# Mutating a nanobody against a DUF4926 domain-containing protein

Target, a DUF4926 domain-containing protein: MDIKELDTVVLECDIAESGLAKGDIGAVVQLYSRDAVEVEFVTASGRTQALVTLKPTQIRALGPRDMPAVRQVSVA

Starting nanobody, numbered sequentially along the chain like the target: QLQLVESGGGLVQPGGSLRLSCEASGFLSIFDRVGWYRQAPGKQRELVAFIRSDGSTKYADSVKGRFTISRDNAKNTVYLQMNSLRPEDTAIYYCAAIERSGGYYTGYWGKGTPVTVSS

The predicted pose of the binder on its target:
């Protein structure tokens, strides 16, 4: 997986403690040398839902066959 | 094509200060975030700081309290004020920005400005 800073990534698993679900789309903020990636997930208005450090196995690059969809986050 | 141009790098002694500038060729306001990454020789590129469209900021732990990011939308410029510089801050500093459109992110990188902290 060739993930770089500023790339679009798709979450492959739910992360309930951060209000995130499989299929959520985020942007890579930082790559770490120990197989970890920091990703920011934002709502449509641009407000940060979560800024989390993930393993590469928890994300994938957005692909040419992906159809982005909307999901409403829970009321705070 | 939108461009990011850094300036303000150079040679400085430990304990000194520098201010980096990043000027965008288009509207700075189109970016979801703008900030700085750095890369020292033989090391992985690391985030230094960024500022979001709502004005909130994030700093790497290694620079907190010493560096301050700010922006001036009228000048389409983002600044990094670097105080109390250490030899470990020696790196090429890259301006970086991300635009969010239609569920996708588009990343932009400057060419980099070198900073050397040495006696």
């Amino acid at each position: 997986m060739d993930i770089k800073e500023l790339d679009t990534v798709v979450l492959e698993c739910d992360i309930a403690e951060s209000g995130l679900a499989k299929g959520d789309i985020g942007a890579v903020v930082q790559l770490y040398s120990r197989d970890a990636v920091e990703v920011e997930f934002v709502t449509a208005s641009g407000r940060t839902q979560a800024l989390v450090t993930l393993k590469p196995t928890q994300i994938r690059a957005l692909g040419p066959r992906d159809m982005p969809a909307v999901r409403q986050v829970s009321v705070a | 094509q939108l461009q990011l141009v850094e300036s303000g790098g150079g040679l400085v002694q430990p304990g000194g200060s520098l201010r980096l500038s990043c000027e965008a060729s288009g509207f700075l306001s189109i970016f979801d975030r703008v900030g700085w990454y750095r890369q020292a020789p033989g090391k992985q590129r690391e985030l230094v700081a960024f500022i979001r469209s709502d004005g909130s900021t994030k700093y790497a732990d290694s620079v907190k309290g010493r560096f301050t990011i700010s922006r001036d939308n009228a000048k389409n410029t983002v600044y990094l004020q670097m105080n109390s510089l250490r030899p470990e801050d020696t790196a090429i500093y890259y301006c970086a920005a991300i635009e969010r459109s239609g569920g996708y992110y588009t990343g932009y990188w400057g060419k980099g400005t070198p900073v050397t902290v040495s006696s």

All structures and binding effects here are computed, not measured.

## 1. Arg100Lys + Tyr105Arg

In the binder's CDR3, Arg100 contacts target Val42 and hydrogen-bonds to the Ala44 backbone, while Tyr105 covers target Thr8, Gly26 and Ala27. What do lysine and arginine do in their places?

Predicted affinity decreases relative to the starting design. No reliable pose emerges, but a charge at 105 plausibly suits this uncharged patch poorly.

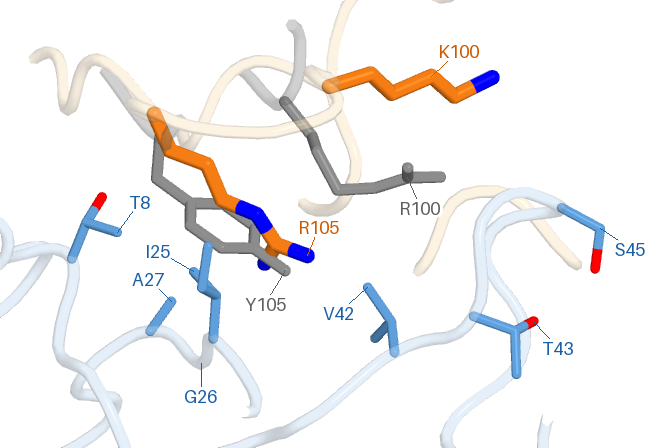
Tyr105Arg and Arg100Lys near target Thr8, Ala27 and Val42, with old side chains gray, new ones orange and target residues blue. In every panel, a dashed line is a polar contact in that particular model; the text counts only contacts that most of the models share.

## 2. Tyr104Pro + Tyr105Leu

Binder Tyr104 rests on target Leu62, and the backbone of binder Tyr105 hydrogen-bonds to target Thr8. What follows from replacing both rings?

The pair is predicted to impair binding severely, and the complex cannot be modelled with confidence. Lost aromatic surface could be responsible, as could proline's constraint on the neighboring backbone.

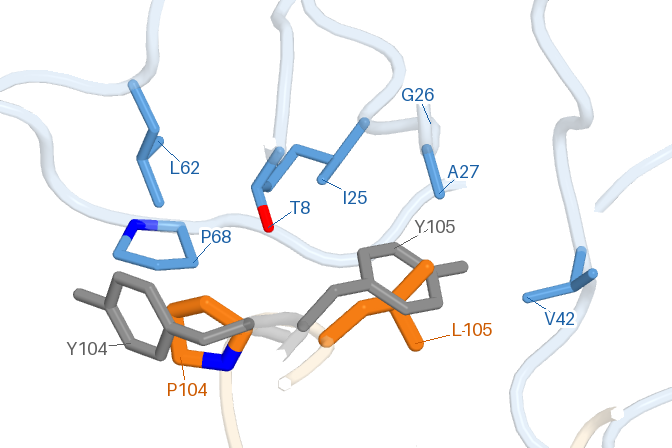
Tyr104Pro and Tyr105Leu beside target Thr8, Ala27 and Leu62.

## 3. Ile98Val + Gly103Ser

In CDR3, Ile98 leans on target Leu6, and Gly103 grazes target Thr8 and Ile25. How do two small changes fare?

The variant is inferior by the score. Val98 still meets target Leu6 and Ser103 reaches target Pro68, but binder Gln44 loses its hydrogen bond to the target's Ser33 backbone. These shifts do not clearly explain the decline.

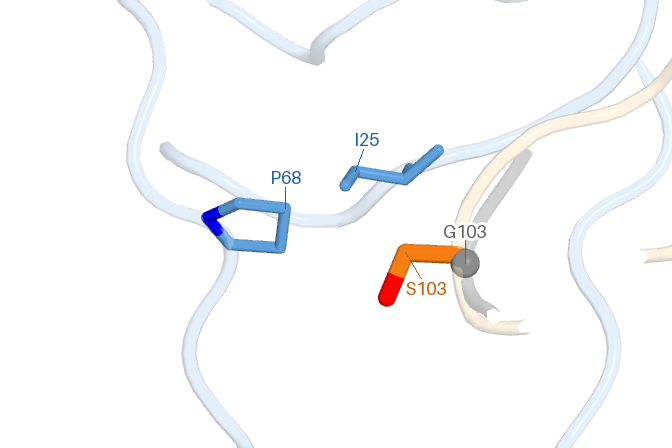
Gly103Ser with target Ile25 and Pro68.

## 4. Asp32Gln + Gly107Ile

Binder Asp32, in CDR1, only brushes target Val42 and Gly46, as binder Gly107 does target Leu6. What happens when both grow?

Predicted affinity decreases sharply, leaving no dependable pose. A branched side chain may not fit where glycine lets CDR3 bend, though Gln32 could also contribute.

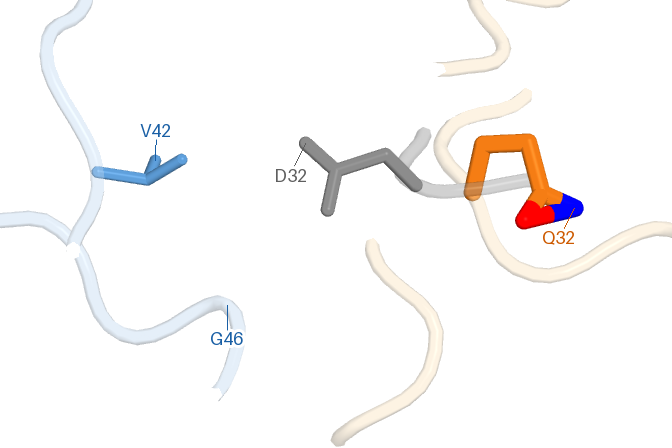
Asp32Gln laid onto the earlier design's pose, near target Val42 and Gly46.

## 5. Arg52Lys + Ile98Trp

Arg52 in CDR2 forms a salt bridge with target Glu40 and a hydrogen bond with Thr48, while binder Ile98 contacts target Leu6. What if the first keeps its charge and the second gains bulk?

The combination is predicted to be damaging. Lys52 keeps both interactions and adds a hydrogen bond to the target's Gly46 backbone, and Trp98 spans target Leu6 and Ala27. The contacts alone do not account for the loss.

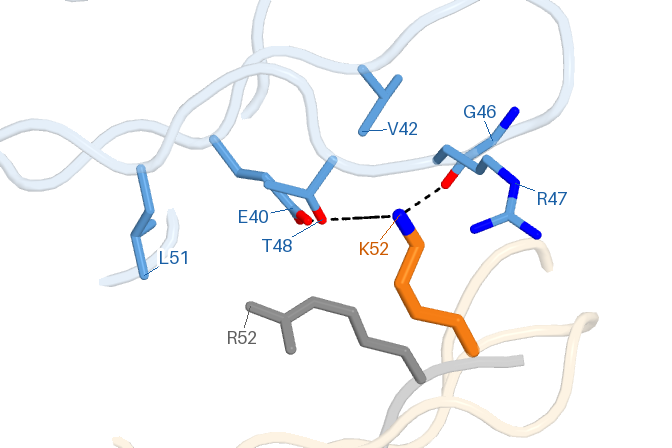
Arg52Lys among target Glu40, Gly46 and Thr48.

## 6. Arg33His + Tyr108Leu

Arg33 in CDR1 lies against target Glu40 in a salt bridge, and binder Tyr108 skims target Leu6. How do histidine and leucine compare?

They are predicted to impair binding, and the pose is uncertain. Histidine is shorter than arginine and mostly neutral, so it probably cannot maintain the salt bridge.

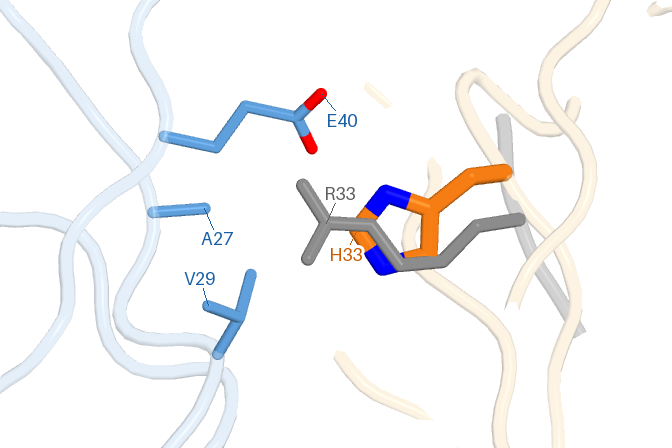
Arg33His near target Ala27, Val29 and Glu40.

## 7. Tyr104Thr + Tyr105Ala

Together these binder tyrosines cover target Leu62, Thr8, Gly26 and Ala27. What is the effect of shrinking both?

The result is far inferior by the score. There is no trustworthy pose to inspect, but such short side chains would presumably leave much of that surface uncovered.

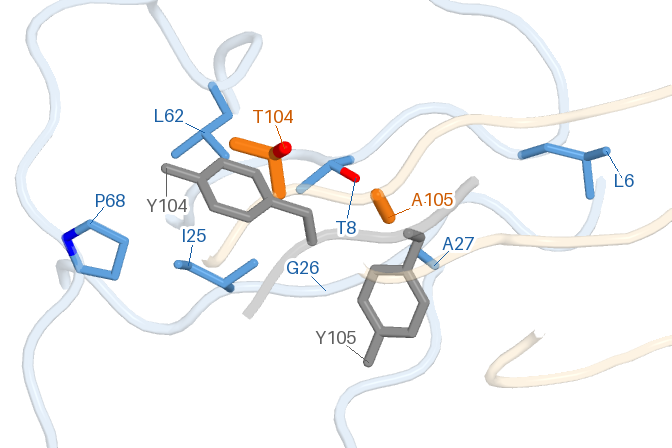
Tyr104Thr and Tyr105Ala with target Thr8, Gly26, Ala27 and Leu62.

## 8. Ser53Arg + Tyr105Val

Ser53 in CDR2 has no stable target contact, whereas binder Tyr105 lies across target Gly26 and Ala27. What do arginine and valine bring?

Predicted affinity decreases, and the binder's placement is unresolved. Valine is hydrophobic, but may lack the broad face needed to cover a strand with such small side chains.

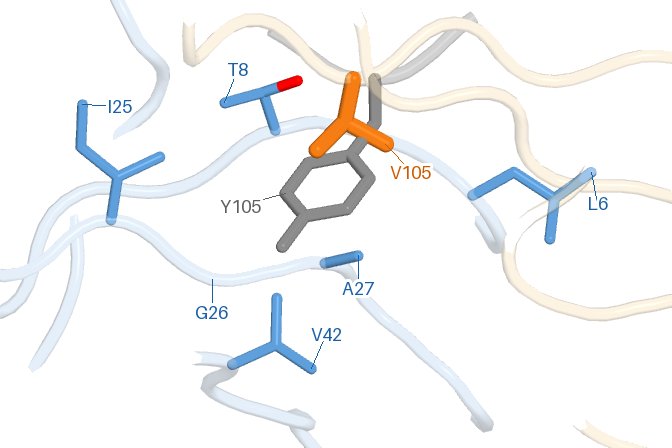
Tyr105Val beside target Thr8, Gly26 and Ala27.

## 9. Ala97Val + Tyr104Leu

Binder Ala97 has marginal contact with target Leu6, and binder Tyr104 sits against target Leu62. How does a pair of branched aliphatic residues perform?

It is predicted to be damaging, so the starting design remains the best design so far. Without a reliable pose, crowding at 97 and loss of the ring at 104 are both possible causes.

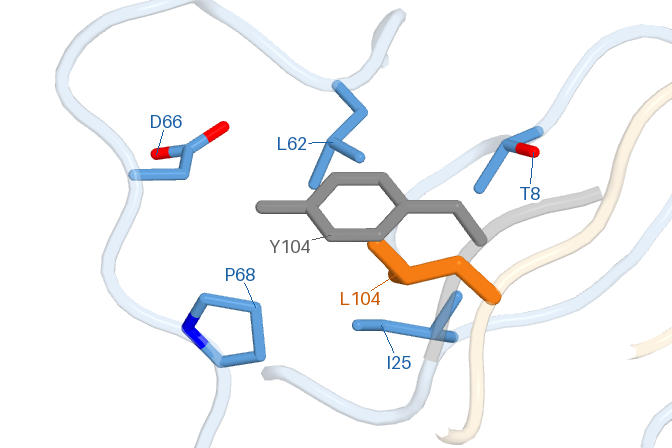
Tyr104Leu near target Thr8, Leu62 and Pro68.

## 10. Asp32Val + Tyr105Phe

Binder Asp32 sits at the edge of target Val42, and binder Tyr105 covers target Thr8, Gly26 and Ala27. What comes of removing a charge and a hydroxyl?

Predicted affinity increases, and this becomes the best design so far. Val32 settles against target Val42. Phe105 keeps the tyrosine's contacts and extends to target Ile25 and Val42. Binder Arg33 gains a hydrogen bond to the target's Val28 backbone, although a few contacts elsewhere lapse.

Better nonpolar packing may explain the gain, as may removing an acid near target Glu40. Neither mutation can be credited alone.

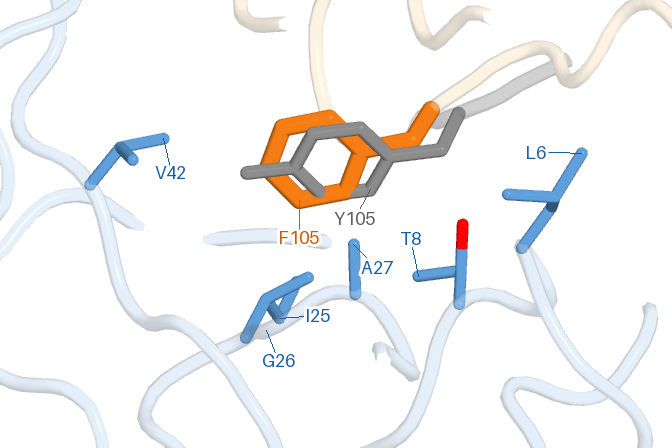
Tyr105Phe among target Thr8, Ile25, Gly26, Ala27 and Val42.

## 11. Arg52Lys + Tyr104His

With Val32 and Phe105 carried forward, binder Arg52 engages target Glu40 and Thr48, and binder Tyr104 contacts target Thr8 and Leu62. What changes with lysine and histidine?

The pair is predicted to be tolerated, scoring about the same, and is not adopted. Lys52 retains both partners and bonds to the target's Gly46 backbone, while His104 preserves the tyrosine's contacts. A positive charge and a ring seem sufficient here, which casts suspicion on Trp98 in variant 5.

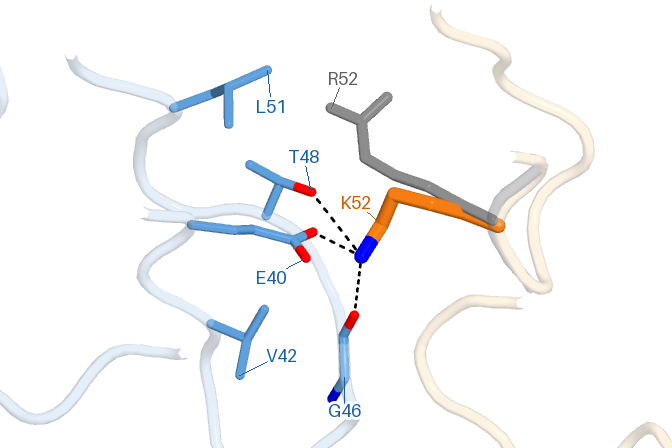
Arg52Lys with target Glu40, Gly46 and Thr48.

## 12. Arg33Val + Phe105Gly

Binder Arg33 engages target Glu40, Val29 and the Val28 backbone, and binder Phe105 covers the patch around target Gly26. How do much smaller residues fare?

Predicted affinity decreases steeply, and no convincing pose is found. Valine cannot form a salt bridge and glycine has no side chain, so both a polar and a nonpolar anchor are probably lost.

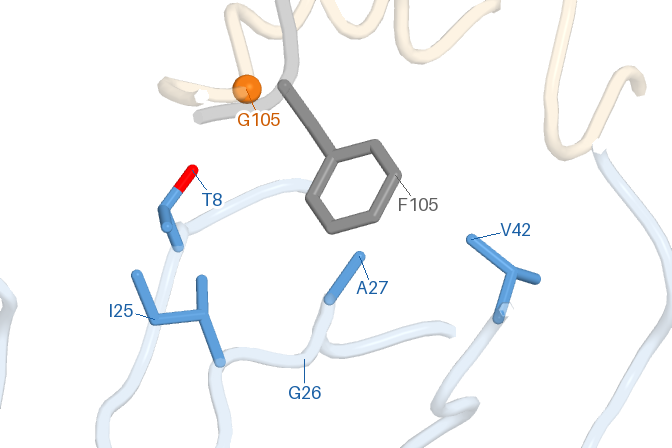
Phe105Gly beside target Ile25, Gly26, Ala27 and Val42.

## 13. Arg100Lys + Phe105Tyr

Binder Arg100 now hydrogen-bonds to the target backbone at Val42 and Thr43, and binder Phe105 also touches Val42. What happens with lysine at 100 and the hydroxyl restored at 105?

Predicted affinity is essentially unchanged, and the best design so far stays. Lys100 keeps the bond to target Val42. Tyr105 retains the ring's contacts and adds hydrogen bonds to the target backbone at Ile25 and Val42, perhaps only repaying the cost of burying a hydroxyl. This hints that Arg105 was the problem in variant 1, and that Val32 mattered in variant 10.

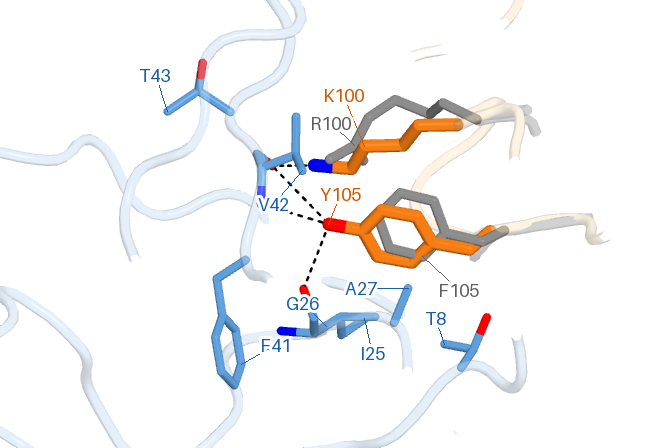
Phe105Tyr and Arg100Lys near target Ile25, Val42 and Thr43.

## 14. Arg100Pro + Gly103Pro

Binder Arg100 bonds to the target's Val42 and Thr43 backbone, while binder Gly103 lightly touches target Ile25, Leu62 and Pro68. What does stiffening CDR3 with prolines do?

It is predicted to be highly damaging. Pro103 meets target Pro68, but Pro100 makes no lasting contact. The lost hydrogen bonds and a distorted loop are both plausible reasons.

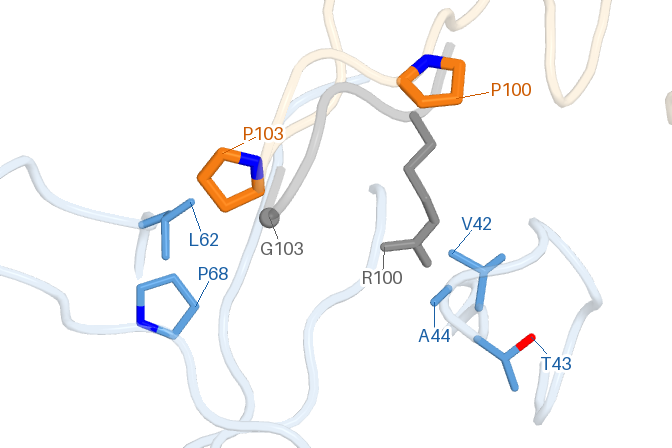
Arg100Pro and Gly103Pro with target Val42, Thr43 and Pro68.

## 15. Arg52Phe + Gly107Asp

Binder Arg52 pairs with target Glu40 and Thr48, and binder Gly107 grazes target Leu6. What results from removing a positive charge and adding a negative one?

By the score, the variant is inferior. Phe52 lies against target Glu40 without a salt bridge, and Asp107 presses on target Leu6. Binder Ser53 gains a hydrogen bond to target Gly46, but binder Leu47 loses its bond to target Gln30, and packing thins at target Val29 and Leu51. Both new residues appear mismatched, with a nonpolar ring facing an acid and an acid facing a leucine.

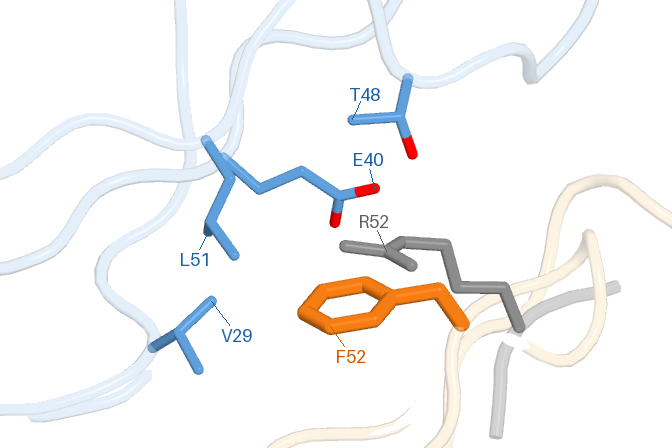
Arg52Phe among target Val29, Glu40, Thr48 and Leu51.

## 16. Lys58Phe + Tyr108Met

Lys58 in CDR2 forms a salt bridge with target Glu38 and runs along Leu51, while binder Tyr108 scarcely reaches target Leu6. How do hydrophobic replacements behave?

They are predicted to impair binding greatly. Phe58 only brushes target Leu51, Met108 stays peripheral, and binder Leu47 and Phe50 lose their packing against target Gln30 and Val29. The missing salt bridge is the likeliest cause, though it is not tested alone.

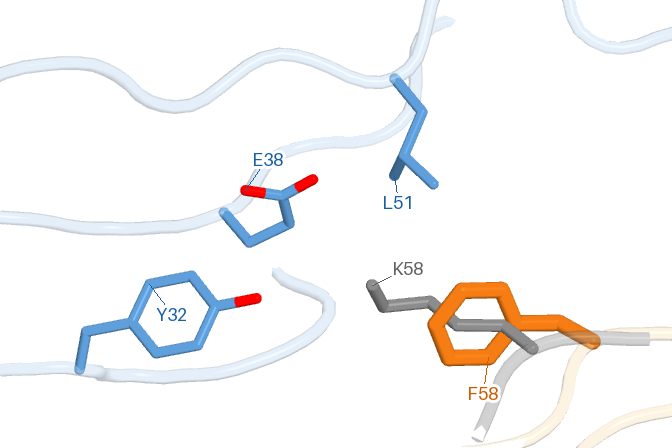
Lys58Phe near target Tyr32, Glu38 and Leu51.

## 17. Val32His + Ser53Arg

Binder Val32 rests on target Val42, and binder Ser53 has a faint contact with target Gly46. What do larger polar residues do here?

The variant is superior by the score, and both mutations join the best design so far. His32 keeps the contact with target Val42 and also lies against Glu40, hydrogen-bonding to it. Some packing at target Val29 and Thr8 is lost. Histidine may suit this boundary between nonpolar and acidic surfaces. Arg53 has no steady partner but could add longer-range attraction to the target's acids, so the credit cannot be assigned.

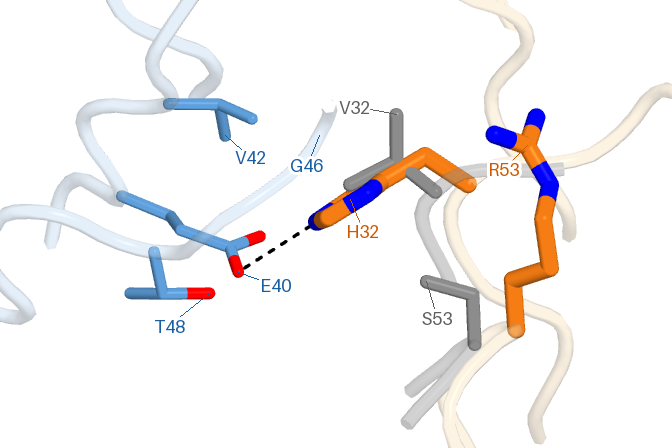
Val32His and Ser53Arg with target Glu40, Val42 and Gly46.

## 18. Phe50Val + Ala96Arg

Binder Phe50 now only skims target Val29, as binder Ala96 does target Leu6. What if the first shrinks and the second becomes long and charged?

Predicted affinity decreases drastically, with no credible pose. Arginine may crowd the nonpolar area around target Leu6, or Phe50 may support the binder's own structure despite its slight target contact.

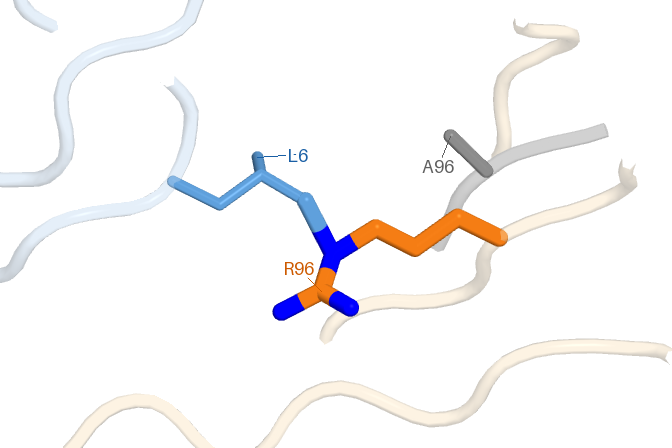
Ala96Arg beside target Leu6.

## What the predictions favor

The overall best is variant 17, which carries Asp32His + Ser53Arg + Tyr105Phe relative to the start. It is far superior to the start by the score, and its interface is predicted with moderate confidence.

Final sequence: QLQLVESGGGLVQPGGSLRLSCEASGFLSIFHRVGWYRQAPGKQRELVAFIRRDGSTKYADSVKGRFTISRDNAKNTVYLQMNSLRPEDTAIYYCAAIERSGGYFTGYWGKGTPVTVSS

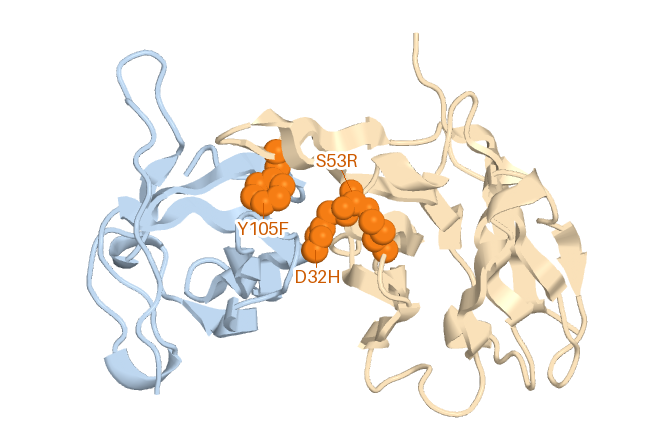
The final complex, with the target pale blue, the binder pale orange and side chains that differ from the start as orange spheres.

The predictions favor positive side chains facing the target's acids: binder Arg33 and arginine or lysine at 52 for target Glu40, and binder Lys58 for target Glu38. Binder position 32 appears to suit a residue that packs against target Val42, with histidine also reaching Glu40.

In CDR3, they favor phenylalanine or tyrosine at 105 over target Gly26 and Ala27, tyrosine or histidine at 104 against target Thr8 and Leu62, and arginine or lysine at 100 for the target backbone near Thr43. Binder Ile98 joins framework Tyr37 and Trp109 around target Leu6, while framework Gln44, Arg45 and Leu47 make polar contacts with target Leu31, Glu5 and Gln30, respectively. These framework positions are untested.

The predictions disfavor variants that remove the salt bridges, strip the rings from 104 or 105, put proline in CDR3, or add bulk or charge near target Leu6. Because every mutation comes paired with another, each of these preferences remains an inference.